The binder covered a surface of the Yarrowia protein YALI0D11125p built from a helical stretch, neighbouring strands and loops, with hydrophobic side chains bordered by charged ones.

Target sequence: MSFPTTPRINSGLLGDFYGKTVRIIGKVESQDGEIVNLDANGPVKVKSDGSDYVVGHFYEVVGKVEGSDQIVGLTATDFGENINPEQVKKLVGYCQKFPSVFGEA

Starting binder, a 91-residue minibinder: DEFDKYLKVLPPDLREFLIEAREDIINAEDKANVKIWFVLLKDIMKKYGASEDDIKLAIDYNIKMQKSDENVDENLLGIYKIIAEAYKKQQ

Computed backbone of the complex, before any changes:
């Protein structure tokens, strides 16, 4: 039990993980009631558990995939502003490139 | 070459990632990138069962890298040492 089984993905991979719990890093573009619109190399809708997100901040959201563009948010970590989105994209790429390191081998 | 000492004992995929990550971290113009890269380094430390004290030490190294360009290599080396030692302990 030394590492998480929760893959870190972006918007483009959501459809592959229906019903599974994932981690997504993205920037909050807006919040409309319970729905948080996240940009994680593409749009992701996060159904909030009642938590408020700060527009313009980057978050890592742990959530269950419910559709090709939506997750139910379970927890979130606030990274604040001033994150380079190209570096987040590269980070996710490393997670996919090295599954023996960051995922299930 | 000091990095090679720690990288040499690691499995090939982890070694390759750490070589690439080092280049990205050292060449980053925006220090906010350091905190994002640390997300992956922390996952690795947890995967190999690094102690909470070692993770706290790694957090301190990460913070120092964000504050100054002068010692980025030294602080990153400290993190890579923690990873290598945690891996070896599990063998």
């Amino acid at each position: 039990m030394s590492f998480p089984t929760t893959p870190r993905i972006n918007s483009g991979l959501l459809g592959d993980f229906y019903g599974k719990t994932v981690r997504i890093i993205g920037k909050v573009e807006s919040q409309d009631g319970e729905i948080v619109n996240l940009d994680a190399n593409g749009p992701v809708k996060v159904k909030s558990d009642g938590s408020d997100y700060v527009v313009g901040h980057f978050y890592e959201v742990v959530g269950k995939v419910e559709g090709s563009d939506q997750i139910v948010g379970l927890t979130a970590t606030d990274f604040g502003e001033n994150i380079n989105p190209e570096q987040v994209k590269k980070l996710v790429g490393y997670c996919q490139k090295f599954p023996s390191v960051f995922g299930e081998a | 070459d000091e990095f090679d000492k720690y990288l040499k004992v690691l499995p090939p995929d982890l070694r390759e990632f750490l070589i690439e990550a080092r280049e990205d971290i050292i060449n980053a113009e925006d220090k906010a990138n350091v905190k994002i890269w640390f997300v992956l380094l922390k996952d690795i430390m947890k995967k190999y069962g690094a102690s909470e004290d070692d993770i706290k030490l790694a957090i301190d190294y990460n913070i120092k890298m964000q504050k100054s360009d002068e010692n980025v290599d030294e602080n990153l080396l400290g993190i890579y040492k923690i990873i290598a030692e945690a891996y070896k302990k599990q063998q």

The binder's second and third helices lay against this surface. All structures and binding effects described here were computed, not measured.

Predicted binding after D43R and Y48K was worse than that of the starting design. The binder's Asp43 had formed salt bridges with the target's Arg8 and Arg23; arginine paired with the target's Glu104 instead. Position 48 made no lasting contact either way, so reversing the charge beside two arginines was the likelier cause.

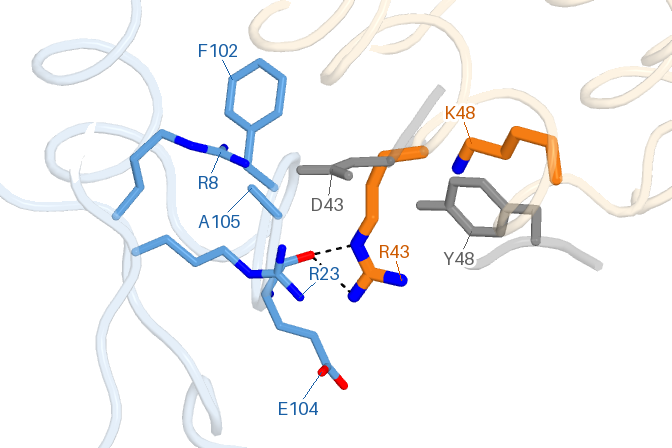
D43R and Y48K near the target's Arg8, Arg23 and Glu104, with old side chains gray, new ones orange and target residues blue. Only one of the repeated predictions is pictured each time, with dashes for its possible hydrogen bonds; a bond that most other predictions lack is treated as absent in the text.

W37F with L40Q seemed to enhance predicted affinity, and this mutant became the incumbent. Gln40 kept leucine's packing against the target's Leu91 and Phe102 and added a hydrogen bond to the Leu91 backbone, plausibly the useful change. Phe37 gave up tryptophan's contacts with the target's Gln87, Lys90 and Tyr94 and found no stable replacement in this model.

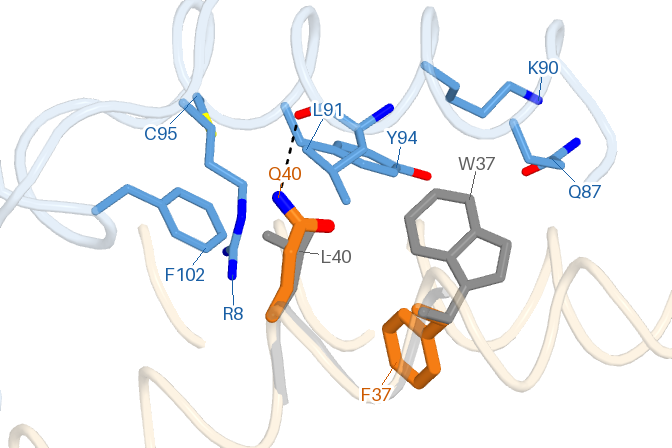
L40Q and W37F with the target's Gln87, Lys90, Leu91, Tyr94 and Phe102.

The computed outcome for V39W and Q40M, against the incumbent, was a loss. Trp39 left the target's Arg8 to reach Glu60, Thr77 and Phe79, while Met40 preserved the packing but could not make glutamine's hydrogen bond. Either the added bulk or the missing bond could have been responsible.

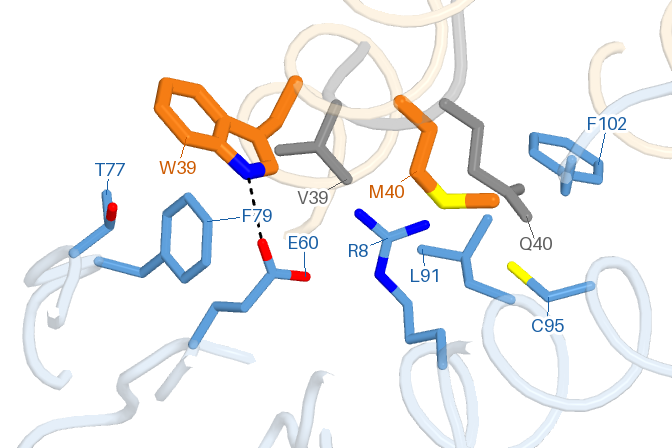
Q40M and V39W with the target's Arg8, Glu60, Thr77, Phe79 and Leu91.

With D24T and A28L, modelled binding was better than the incumbent's, and both were carried forward. Thr24 surrendered the salt bridge to the target's Lys90 but still lay against it and hydrogen-bonded to Tyr94. Leu28, in a binder loop, reached the target's Gln87, which alanine had not. The binder's Phe37 also settled against the target's Leu91, so broader packing may have outweighed the lost charge pair.

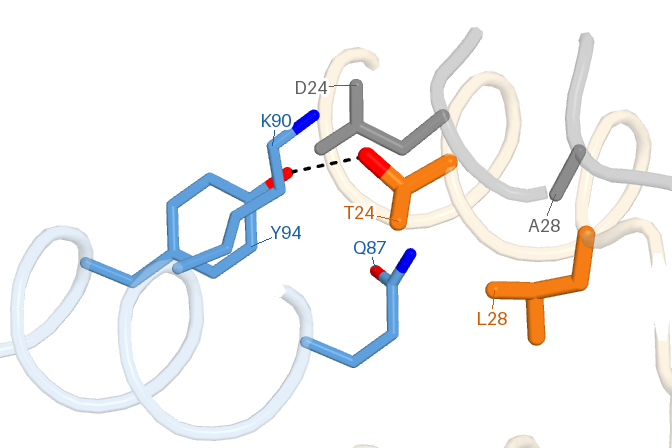
D24T and A28L with the target's Gln87, Lys90 and Tyr94.

E20A with F37W appeared to diminish predicted affinity. Ala20 lost glutamate's salt bridge to the target's Lys97 and its contact with Phe98. Trp37 regained a hydrogen bond to the target's Gln87, but the binder's Thr24 and Gln40 lost theirs, perhaps because the larger ring shifted the fit.

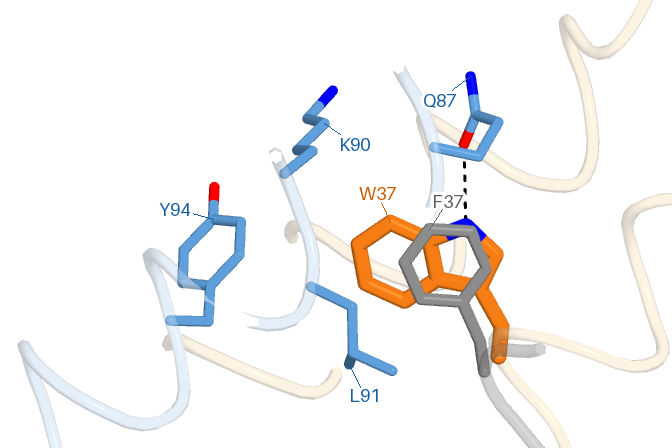
F37W with the target's Gln87, Lys90, Leu91 and Tyr94.

For D13E and E20L the prediction was a wash, and the incumbent stayed. Glu13 kept the hydrogen bond to the target's Ser100, added one to its backbone, and touched Phe98 and Val101. Leu20 still covered the target's Tyr94 and Phe98 without the Lys97 salt bridge. That bridge was either dispensable or offset by the new contacts.

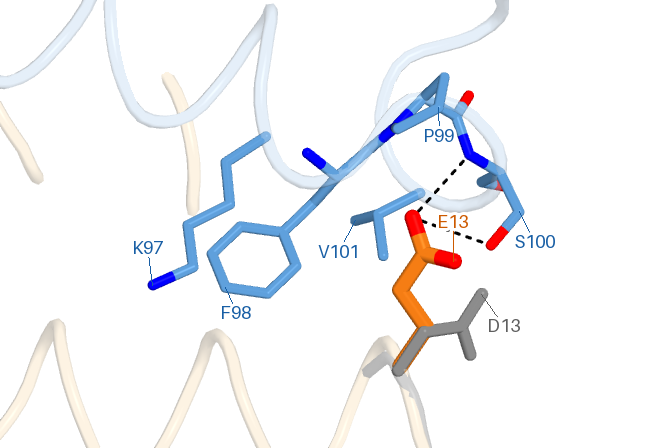
D13E with the target's Phe98, Ser100 and Val101.

Binding after D13E and F17M was predicted to be far worse than the incumbent's. Glu13 again bonded to the target's Ser100, and Met17 touched the same target rings as phenylalanine had: Tyr94, Phe98 and Phe102. Since D13E had been tolerated alongside E20L, suspicion fell on F17M; a flexible chain probably filled this aromatic cluster less well than a flat ring.

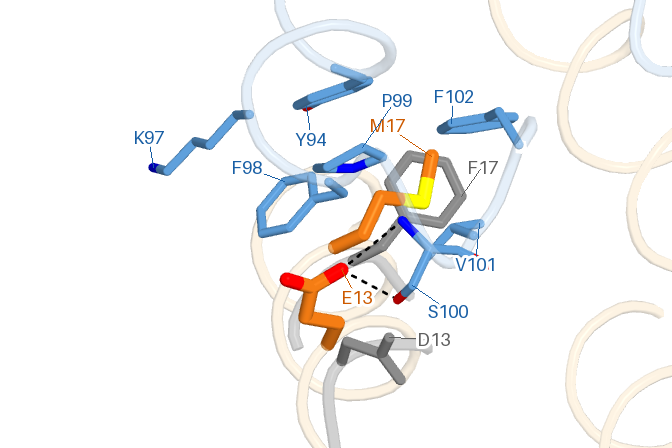
F17M and D13E with the target's Tyr94, Phe98, Ser100 and Phe102.

N33M with V39D seemed to cut predicted affinity sharply. Met33 gained the target's Val88 but lost asparagine's hydrogen bond to the Asn84 backbone. Where valine had rested on the target's Arg8 and Phe79, Asp39 only grazed Arg8, possibly leaving a charge poorly solvated. The binder's Lys35 also lost its hold on the target's Phe79.

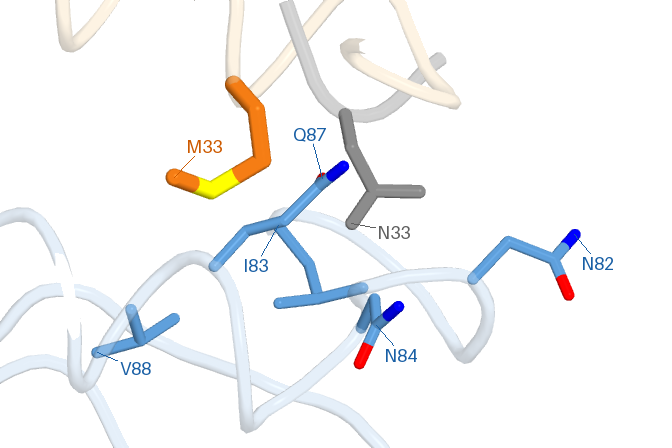
N33M with the target's Ile83, Asn84, Gln87 and Val88.

The computed result for L14A was about even with the incumbent, which was retained. Leucine had leaned on the target's Val101 and alanine scarcely reached it, suggesting that this contact contributed little.

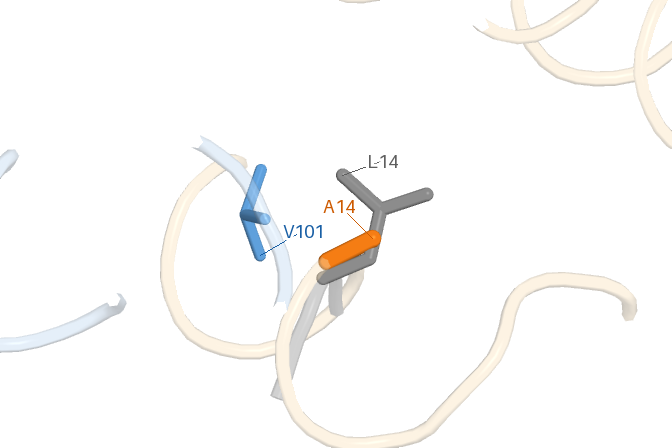
L14A with the target's Val101.

After I36H and V39E, predicted binding was much poorer than the incumbent's, and the mutant could not be placed reliably on the target. The binder's Ile36 had nestled among the target's Phe79, Ile83, Val88 and Leu91. A polar ring there, with a new charge one turn away, probably suited that greasy patch badly.

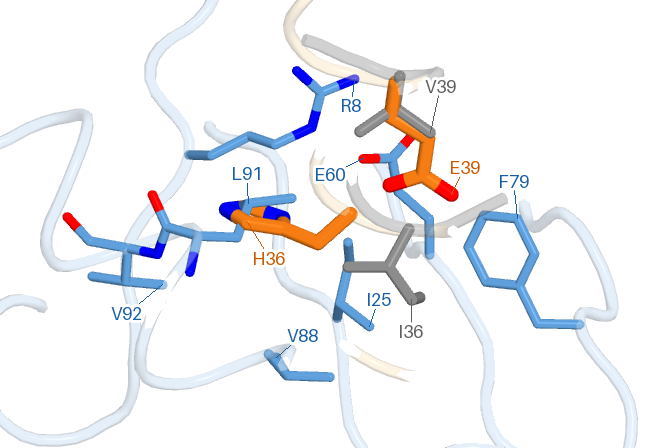
I36H and V39E laid onto the incumbent's pose, with the target's Arg8, Phe79, Val88 and Leu91.

F37T with K47L appeared to weaken predicted affinity greatly, leaving no trustworthy binding geometry. In the incumbent, Phe37 had spanned the target's Gln87, Lys90, Leu91 and Tyr94, and Lys47 had hydrogen-bonded to the backbone of the target's Ser100 and Val101. Threonine offers much less surface, and leucine has no side-chain donor; their shares of the loss could not be separated.

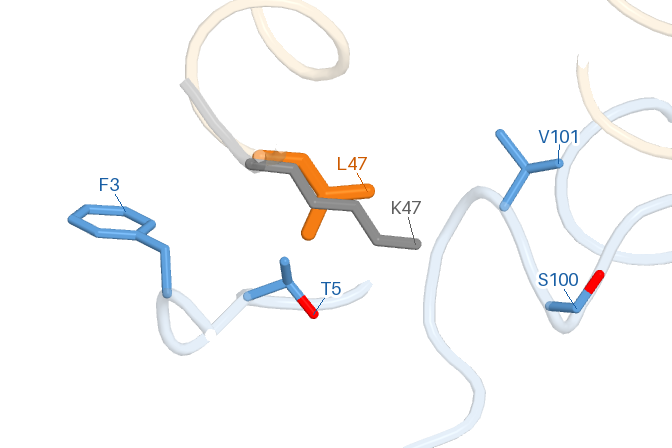
K47L laid onto the incumbent's pose, with the target's Phe3, Ser100 and Val101.

The modelled outcome for V39A was a gain, making it the new incumbent. Alanine gave up valine's packing on the target's Arg8 and Phe79, merely brushing Arg8, yet the binder's Ile36 now reached the target's Gln87, and its Lys47 reached Phe3. A small, neutral residue may have let the helix seat better, consistent with the losses in mutants carrying tryptophan, aspartate or glutamate here.

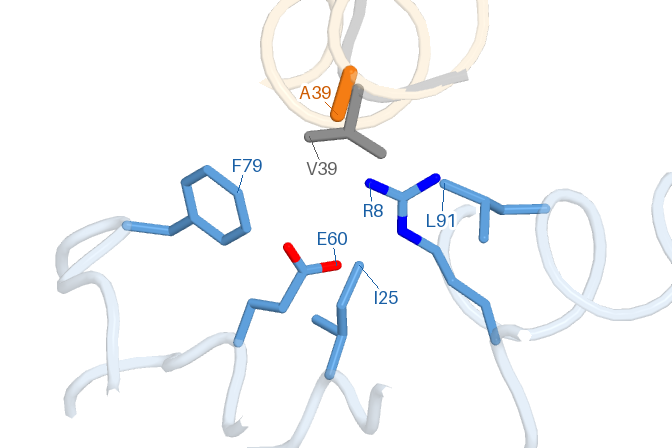
V39A with the target's Arg8, Ile25, Glu60, Phe79 and Leu91.

Predicted binding after I36Q and K47V fell far below the incumbent's, with no dependable placement of the binder. Glutamine put an amide where Ile36 had met the target's hydrophobic patch, including Ile25, and valine removed the amine that had bonded to the target's backbone. Either could have been costly.

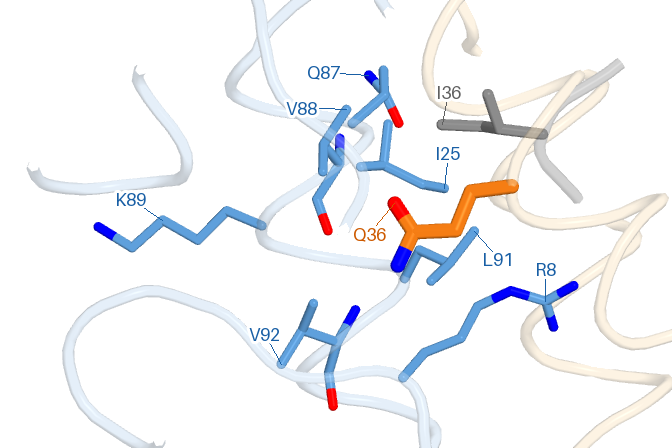
I36Q laid onto the incumbent's pose, with the target's Ile25, Gln87, Val88 and Leu91.

Q40L with K47Y seemed to lower predicted affinity. Leu40 extended its packing to the target's Arg8 and Tyr94, and Tyr47 lay on the target's Ser2 and Phe3, but both positions lost their hydrogen bonds to the target's backbone. The extra packing apparently did not repay them.

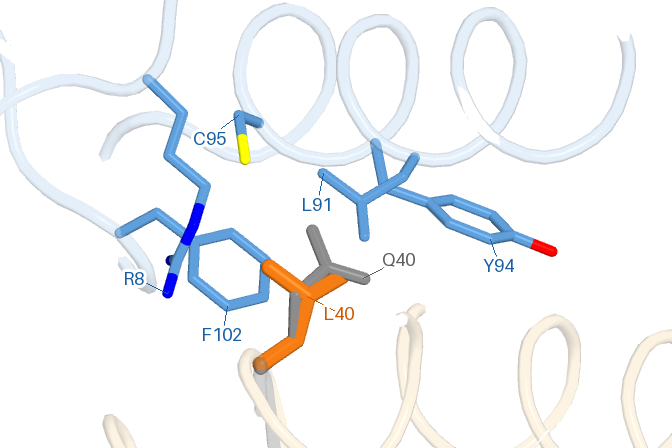
Q40L with the target's Arg8, Leu91, Tyr94 and Phe102.

For K35E and Q90F, the computed outcome was a large loss. Glu35 still touched the target's Phe79 but lost lysine's bond to its backbone and the contact with Ile83. The binder's Phe90 found the target's Met1, where glutamine had made no lasting contact. Position 35 seemed the likelier source, since a carboxylate cannot donate to a backbone carbonyl.

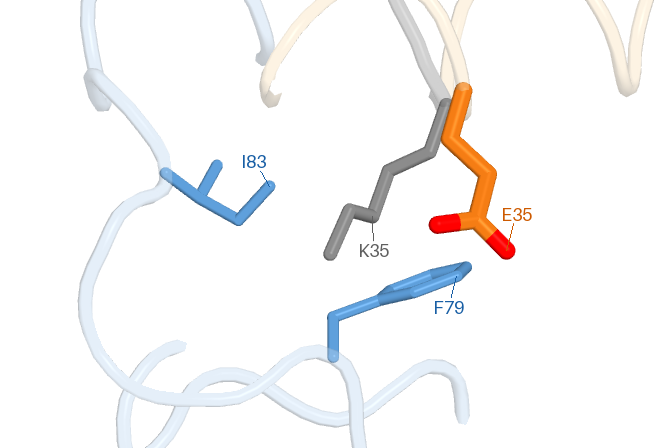
K35E with the target's Phe79 and Ile83.

Binding after E20F and F37W was expected to be far worse than the incumbent's. Phe20 moved toward the target's Lys90, abandoning Lys97 and Phe98, while Trp37 bonded to the target's Gln87 but left Tyr94. The binder's Phe17 also slipped off the target's Phe98. Enlarging both side chains may have crowded the area around Tyr94.

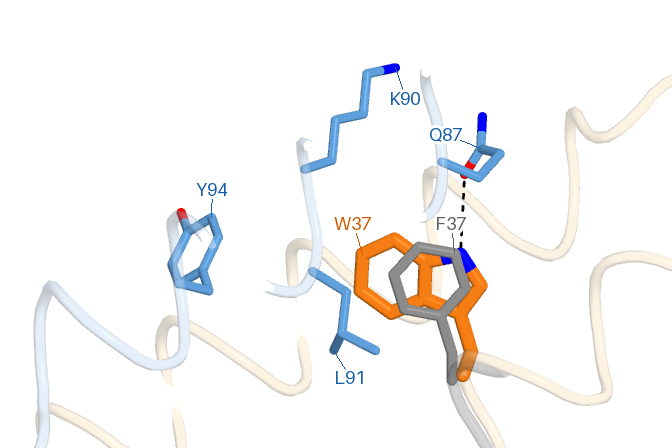
F37W with the target's Gln87, Lys90, Leu91 and Tyr94.

The best design was therefore the V39A mutant, carrying D24T, A28L, W37F, V39A and L40Q. Its predicted binding was far better than the starting design's, and its interface was modelled with confidence.

Final binder: DEFDKYLKVLPPDLREFLIEARETIINLEDKANVKIFFAQLKDIMKKYGASEDDIKLAIDYNIKMQKSDENVDENLLGIYKIIAEAYKKQQ

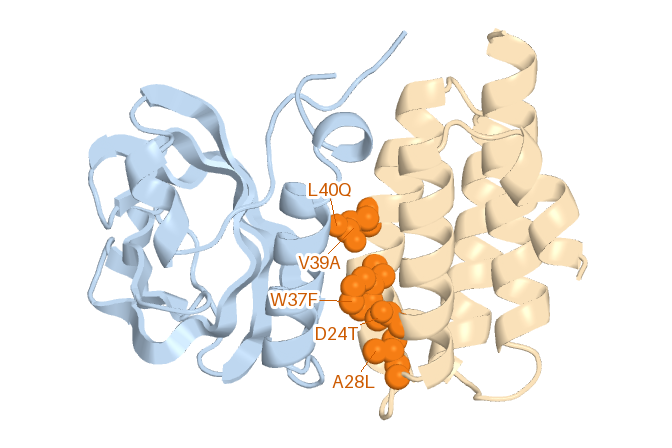
The final complex, with the target pale blue, the binder pale orange and side chains that differ from the start as orange spheres.

The predictions favored a hydrophobic core: binder Phe17 among the target's Tyr94, Phe98 and Phe102, Ile36 in the patch around the target's Phe79 and Leu91, and a phenylalanine at binder position 37. Around it they favored donors to the target's backbone from binder Asn33, Lys35, Gln40 and Lys47, an acid at 43 facing the target's Arg8 and Arg23, and the pairing of Thr24 with Leu28. Binder position 39 did best small and neutral, while 14 tolerated trimming.

They disfavored polar residues at 36, bulk or negative charge at 39, charge reversal at 35 or 43, tryptophan at 37, and trading backbone hydrogen bonds for extra packing. Only the preferences at 14 and for alanine at 39 came from single mutations; the rest were inferred from pairs.